# Substitutions in a minibinder against FdhD

An arginine on a strand of the target, protein FdhD from Methanomicrobia, was the most distinctive residue of this site: the starting 63-residue minibinder approached it with both acidic and hydrophobic side chains. All structures and binding outcomes described here came from computation, with nothing measured.

Target sequence: MSGCGGNSSFLDETKLPQIKSNLKIHTNDLLRGVKSILDSDLHRATGGVHIVGLLNTTGKICIVEDIGRHNALDKAIGYGLKRDVSFNETFIACTGRISSEIALKCAAANIPIIASKGATTSLAINIAEKTGLCIVAFVRGRRLNIYTNPERVADQD

Starting binder: QRNFLIAYYKGGRLQYYVVNGKTIPAPPAAPPGSSEEEELEAQEALADALMAEYFYDDEDDDD

Modelled complex:
């Protein structure tokens, strides 16, 4: 008889990371962050590259490109780790869809805000609500959607 | 510094817009049996009207 009677799904108490941050960012800074990613993308003649920016209130910490959006985010986090960045005072700007995996990676890294030109998913929103992540999506022109934890964004200067 | 049209969501559903210091409630929920696409179209129609009202400005975009 097998000695392994349990399974990991029985432990449905998966602990989600909890973001600890007092960061509050103005909408203009979010727009500038996403715009800086788009400007970096101006020289791309071919599709298939995703761009992720790690930023704080003073500007860009890094801009990373990769054919996979999850790998681009991993590279940006890795860059910040090597430089001892205070992730709780940063935000991610990106062009790709904010998936549940992207949301989880931000939360695990203690990054309080992610802003994308693209969409988000209901699973990402659910994770963000449980972890304290602020999701900003469909950033374009003078328009954006805030899906979770809106207190992290100030809408006036 | 320029204002934004900001759509605020809770539980994945649109709650209101804020633009130029004004809070504009989302359109009423669609009646039972209506499609989600119809509800989204009403939301986008309102957003488009608000953008036209507050951001008629050729500087930002040259379609």
């Amino acid at each position: 008889m097998s000695g392994c009677g349990g399974n990991s799904s029985f432990l449905d108490e998966t602990k989600l990371p909890q973001i600890k941050s007092n960061l509050k960012i103005h909408t203009n800074d979010l727009l500038r962050g996403v715009k800086s990613i788009l400007d970096s993308d101006l020289h791309r003649a071919t599709g298939g590259v995703h761009i992720v920016g790690l930023l704080n209130t003073t500007g860009k910490i890094c801009i990373v490109e990769d054919i996979g959006r999850h790998n681009a985010l991993d590279k940006a986090i890795g860059y910040g780790l090597k430089r001892d960045v205070s992730f709780n005072e940063t935000f991610i700007a990106c062009t790709g869809r904010i998936s549940s995996e992207i949301a989880l990676k931000c939360a695990a890294a203690n990054i309080p805000i992610i802003a994308s030109k693209g969409a988000t998913t209901s699973l990402a929103i659910n994770i963000a609500e449980k972890t304290g992540l602020c999701i900003v999506a469909f950033v374009r022109g003078r328009r954006l959607n805030i899906y979770t934890n809106p207190e992290r964004v100030a809408d006036q200067d | 510094q320029r204002n934004f049209l900001i759509a605020y969501y809770k539980g994945g559903r649109l709650q209101y817009y804020v633009v130029n210091g004004k809070t504009i409630p989302a359109p009423p929920a669609a009646p039972p049996g209506s499609s989600e696409e119809e509800e989204l179209e009403a939301q986008e129609a309102l957003a488009d009207a608000l953008m036209a009202e507050y951001f008629y400005d050729d500087e930002d975009d040259d379609d």

That arginine was Arg143. The binder's first strand paired with the target backbone from Arg142 to Ile146, while its helix brought Glu44, Asp48 and Met51 against Arg143. Each candidate was built from and compared with the template, meaning the best design so far.

## G12A and M51Y

Binder Gly12, in a loop, grazed target Ile125 and Glu129, while helical Met51 lay against Arg143. With alanine and tyrosine in their places, predicted affinity fell. Ala12 only brushed Ile125, and Tyr51 touched both Arg142 and Arg143. Either lost loop flexibility or the bulkier ring could have been responsible.

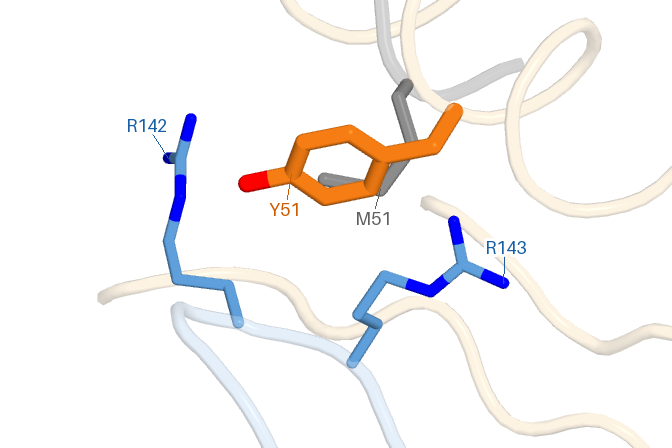
M51Y beside target Arg142 and Arg143, with the old side chain gray, the new one orange and target residues blue. In every panel, a dashed line is a polar contact in that particular model; the description keeps to bonds found in a majority of the models.

## F4Y

Phe4, in the binder's opening loop, nestled among target Thr27, Asn28, Leu31 and Arg142. Tyrosine was predicted to be neutral. It kept that packing and hydrogen-bonded to Asp155 and the Gln156 backbone. These bonds may have merely repaid the cost of taking the hydroxyl out of water.

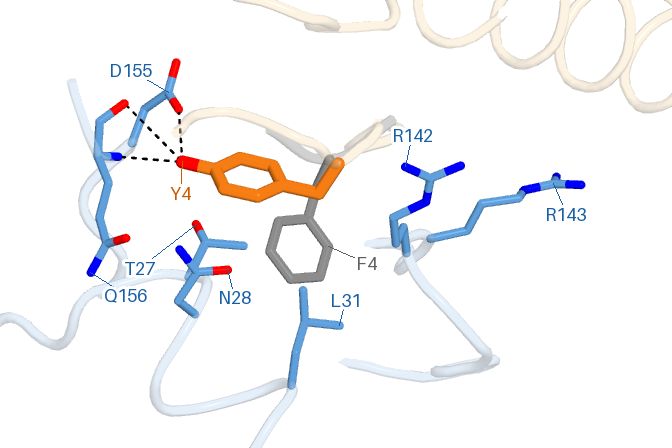
F4Y among target Thr27, Asn28, Leu31, Arg142, Asp155 and Gln156.

## E44D and F55K

The binder's helical Glu44 formed a salt bridge with target Arg143, and loop residue Phe55 rested on Arg142. The candidate with aspartate and lysine scored below the template. Asp44 bridged to Arg140 instead, holding Arg143 through a backbone hydrogen bond. Lys55 found no stable partner, and Met51 left Arg143. A shorter acid and a positive charge near arginines were both plausible liabilities.

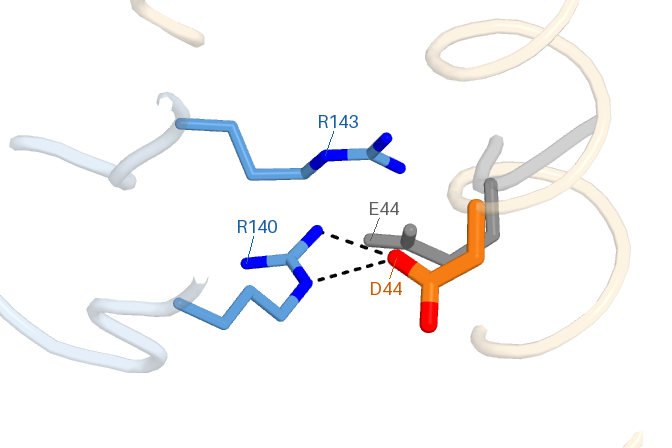
E44D with target Arg140 and Arg143, the old binder overlaid on the new pose.

## Y9F

Tyr9, on the binder's first strand, lay across target Asn145, Ile146 and Tyr147 and shared backbone hydrogen bonding with Ile146. Removing its hydroxyl brought a predicted loss. Phe9 kept the same contacts, so they did not explain the result.

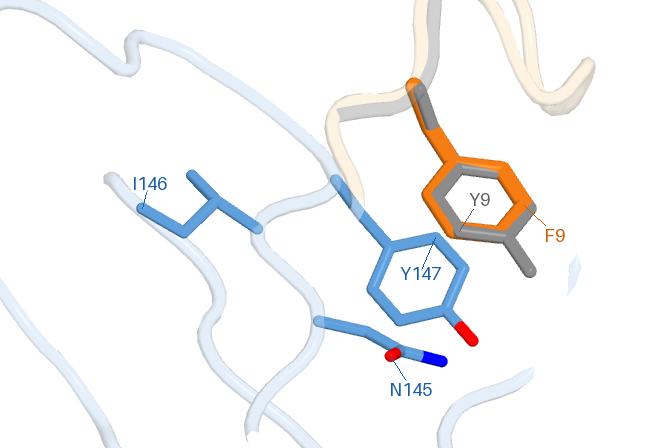
Y9F beside target Asn145, Ile146 and Tyr147.

## N3H and I6N

Binder loop residue Asn3 skimmed target Arg142, and strand residue Ile6 leaned on Leu144 and Ile146. On changing them to histidine and asparagine, predicted affinity fell sharply. The pose moved, with His3 still marginal and Asn6 hydrogen-bonding to Thr27. An amide against two hydrophobic side chains was the likelier problem, though it was not tested alone.

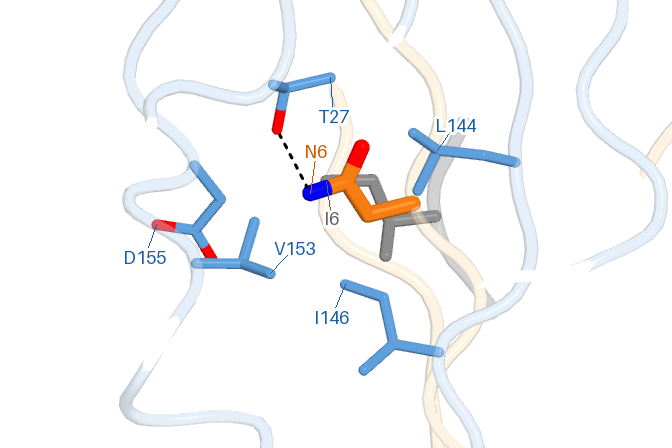
I6N near target Thr27, Leu144 and Ile146.

## F55M and D60K

Both binder loop residues met target Arg142, Phe55 through packing and Asp60 through a salt bridge. Methionine and lysine together left predicted affinity about unchanged. Met55 preserved the packing, while Lys60 made no lasting contact. The bridge seemed dispensable, unless methionine offset its loss.

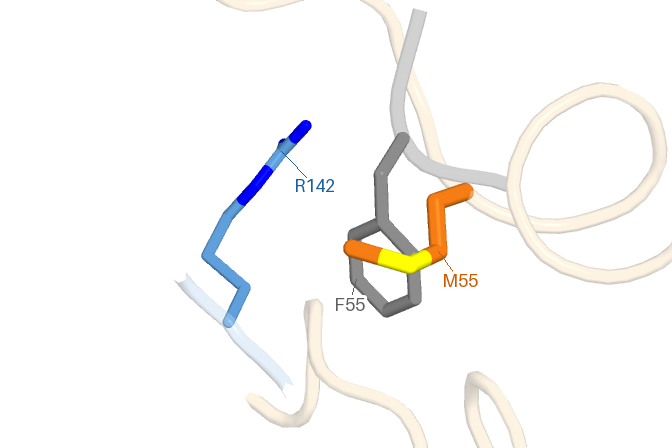
F55M against target Arg142.

## R2Y and Y8F

Arg2, in the binder's opening loop, lightly touched target Asn28, and strand residue Tyr8 covered Ile146 and Pro150. The tyrosine and phenylalanine replacements were predicted to be deleterious. Both kept their predecessors' contacts, but binder Asp48 lost its salt bridge to Arg143. Nothing local explained the decline.

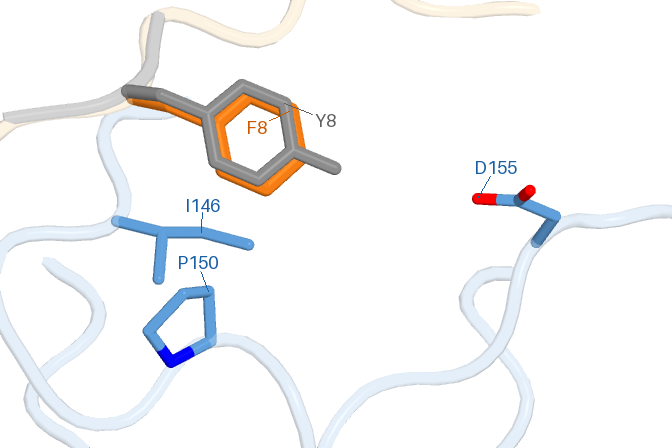
Y8F near target Ile146 and Pro150.

## L5I

Binder Leu5 made backbone hydrogen bonds with target Arg142 and Leu144 and laid its side chain on Arg143. Its isomer, isoleucine, produced a large predicted loss. The backbone bonds survived, but Ile5 and Met51 no longer touched Arg143, and Phe55 left Arg142. New contacts from binder Leu40 to Phe138 and Ala47 to Arg143 did not compensate. Branching closer to the backbone probably disturbed the packing around the arginines.

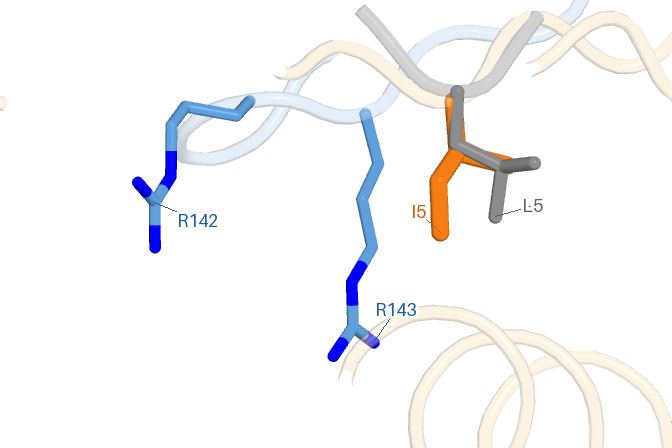
L5I beside target Arg142 and Arg143.

## Y9V

The binder's Tyr9, spanning target Asn145 to Tyr147, was next shortened to valine. This candidate scored below the template. Val9 kept the backbone bonding and the Tyr147 contact but no longer reached Asn145. The binder shifted, bringing its Leu40 onto Thr121, Ser122 and Tyr147, while Phe4 left Thr27 and Glu44 released Arg143. Since phenylalanine had also fallen short, both ring and hydroxyl may have mattered.

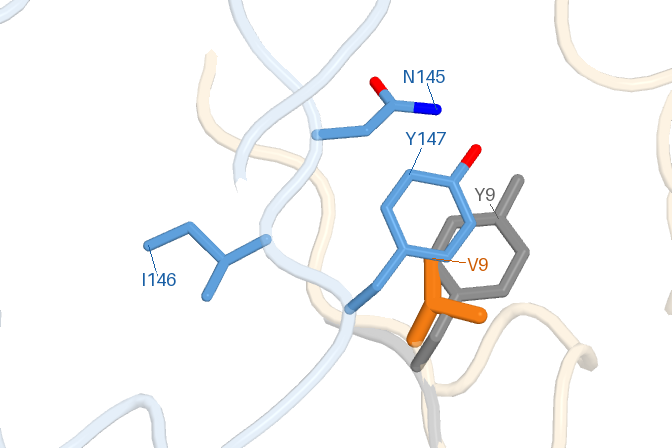
Y9V alongside target Asn145, Ile146 and Tyr147.

## E44Q and D60E

Binder Glu44 and Asp60, salt-bridged to target Arg143 and Arg142 respectively, became glutamine and glutamate. Predicted affinity dropped. Both bridges disappeared, and Gln44 only grazed Arg140. Because the Asp60 bridge had been lost before without a net penalty, suspicion fell mainly on the missing charge at position 44.

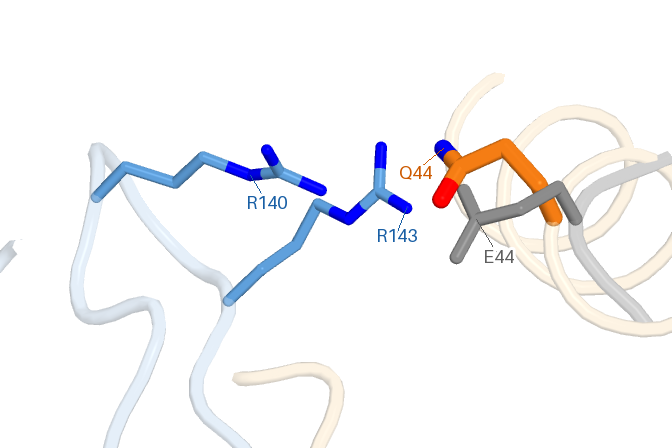
E44Q near target Arg140 and Arg143.

## L5K

Lysine replaced binder Leu5, the strand residue resting on target Arg143. The substitution was predicted to be strongly deleterious. No reliable pose emerged, so contacts could not be read, but a positive charge beside two arginines may have been repelled.

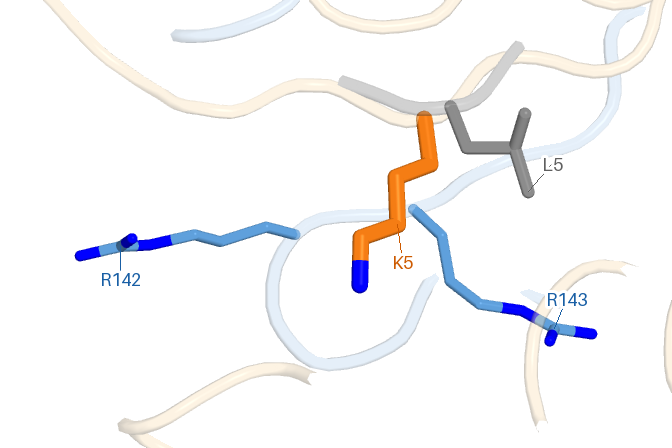
L5K with target Arg142 and Arg143.

## Q1S

The binder's first residue, Gln1, touched target Asp157. With serine there, predicted affinity rose, and this candidate became the template. Ser1 sat against Asp155 instead. A smaller side chain perhaps let the terminus settle more comfortably, although the contacts gave little to go on.

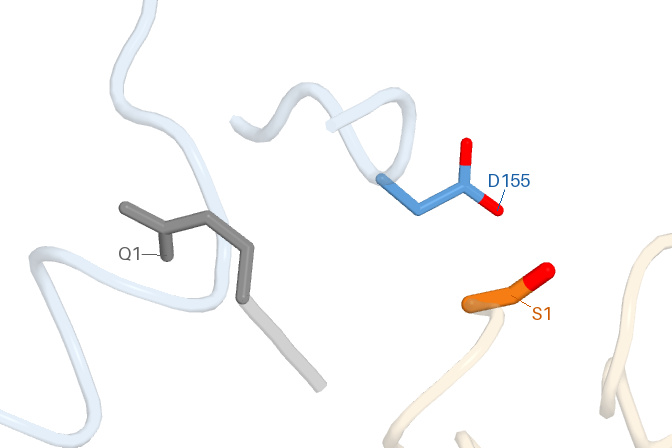
Q1S near target Asp155, the old binder overlaid on the new pose.

## F4Y and F55M

Binder Phe4, among target Thr27, Asn28, Leu31 and Arg142, became tyrosine, while Phe55, on Arg142, became methionine. The pair gave a predicted gain and was carried forward with Ser1. Tyr4 hydrogen-bonded to Asp155 and the Gln156 backbone, and Met55 stayed on Arg142. Binder Ser1 gained a backbone hydrogen bond to Asn28, and Arg2 formed a salt bridge with Asp155 and touched Gln156. Each substitution had appeared in a neutral candidate, so the benefit may have depended on their combination or on Ser1.

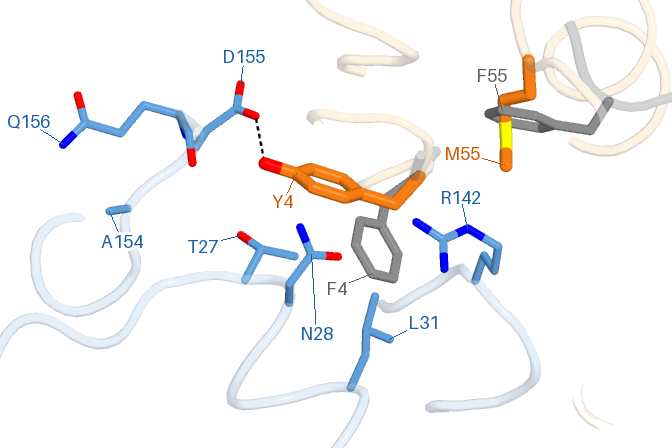
F4Y and F55M with target Thr27, Asn28, Leu31, Arg142, Asp155 and Gln156.

## Y4F and M51L

The binder's Tyr4, bonded to target Asp155 and Gln156, reverted to phenylalanine, and Met51, on Arg143, became leucine. This candidate scored far below the template. Phe4 left Asn28 and Asp155 for Arg143 and Leu144, while Leu51 touched Arg142 and Arg143. Binder Gly11 gained a hydrogen bond to Glu129, but Ser1 and Arg2 lost their polar links. The hydroxyl may have been steadying the terminus, though leucine could have shared the blame.

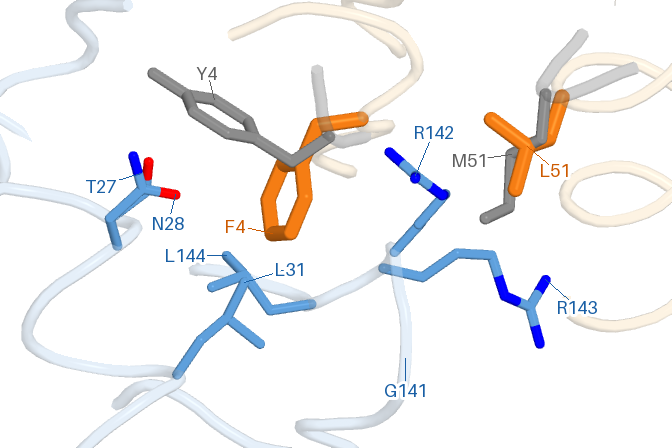
Y4F and M51L near target Thr27, Leu31, Arg142, Arg143 and Leu144.

## L5S and D63H

Serine replaced binder Leu5, which lay on target Arg143, and histidine replaced the terminal Asp63, which had no regular partner. A steep predicted loss followed. Ser5 retained the backbone bonds but not the Arg143 packing, Met55 left Arg142, and Ser1 lost a hydrogen bond to Asp157. With His63 also unengaged, the missing leucine was the likelier cause.

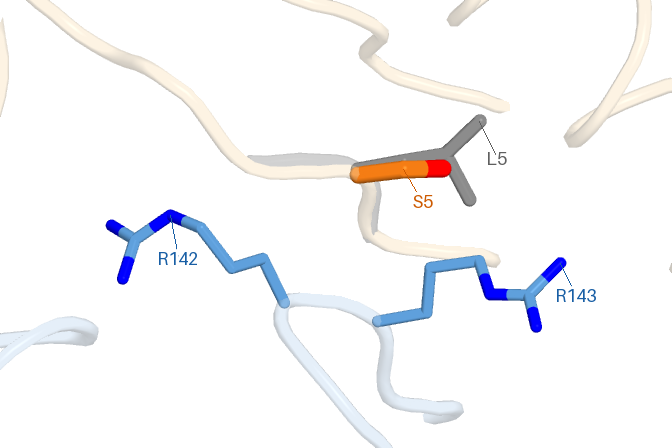
L5S beside target Arg142 and Arg143.

## Y4F and L5N

Binder Tyr4, reaching to target Asp155, and Leu5, against Arg143, became phenylalanine and asparagine. Predicted affinity fell steeply. In a shifted pose, Phe4 lost the hydroxyl's bonds and Asn5 kept only the backbone pairing. Binder Ser1 lost its hydrogen bonds, and Arg2 traded Asp155 for Arg142. The result fitted a need for leucine at position 5, but the two effects could not be separated.

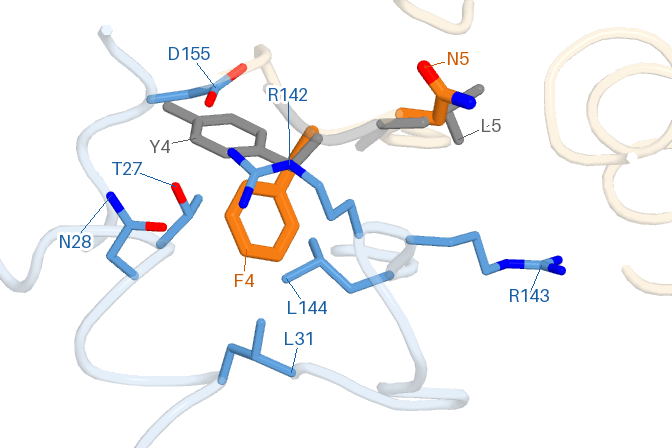
Y4F and L5N among target Thr27, Asn28, Leu31, Arg142, Arg143 and Leu144.

## A7Q and Y8V

On the binder's strand, Ala7 paired with the backbone of target Leu144 and Ile146 and touched Asn145, while Tyr8 covered Ile146 and Pro150. Glutamine and valine were predicted to be beneficial, and both were kept. Gln7 added a hydrogen bond to Arg143, and Val8 touched only Pro150. The gain came despite losing the binder's Asp48 and Arg2 salt bridges and Ser1's bond to Asp157. Glutamine's reach or valine's preference for strands could have accounted for it.

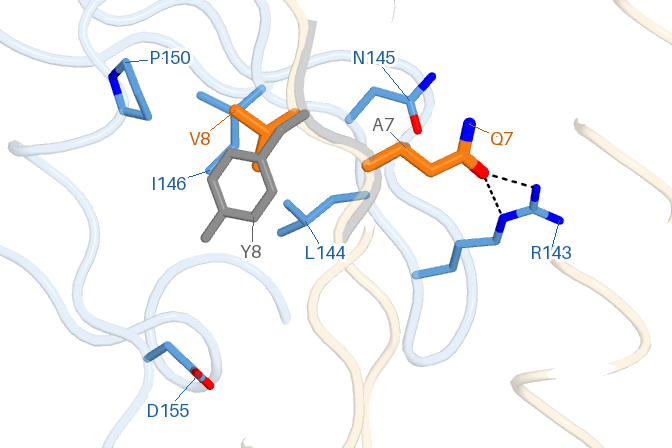
A7Q and Y8V with target Arg143, Leu144, Asn145, Ile146 and Pro150.

## What the target wanted from a binder

The best design overall carried Q1S, F4Y, A7Q, Y8V and F55M. It scored far above the start, with a confidently predicted interface.

Final binder: SRNYLIQVYKGGRLQYYVVNGKTIPAPPAAPPGSSEEEELEAQEALADALMAEYMYDDEDDDD

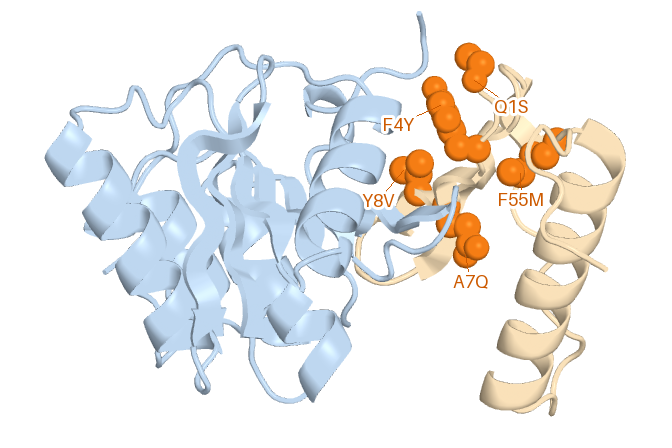
The final complex, with the target pale blue, the binder pale orange and side chains that differ from the start as orange spheres.

The predictions favored a binder strand paired with target Arg142, Leu144 and Ile146 through positions 5, 7 and 9. Leucine at binder position 5, against Arg143, was the clearest requirement, with isoleucine, lysine and small polar residues best avoided. Position 9 preferred tyrosine to phenylalanine or valine, and position 6 appeared to need a hydrophobic side chain for Leu144 and Ile146.

On less direct evidence, target Arg143 was best served by glutamate at binder position 44, methionine at 51 and glutamine at 7, the last accompanied by valine at 8. Serine at 1 was favored, as was tyrosine at 4 reaching Asp155 once Ser1 and Met55 were present. Position 55 suited an uncharged, greasy side chain on Arg142. Extra contacts alone did not ensure a predicted gain, and substitutions that pulled hydrophobic packing away from Arg142 and Arg143 were the ones to avoid.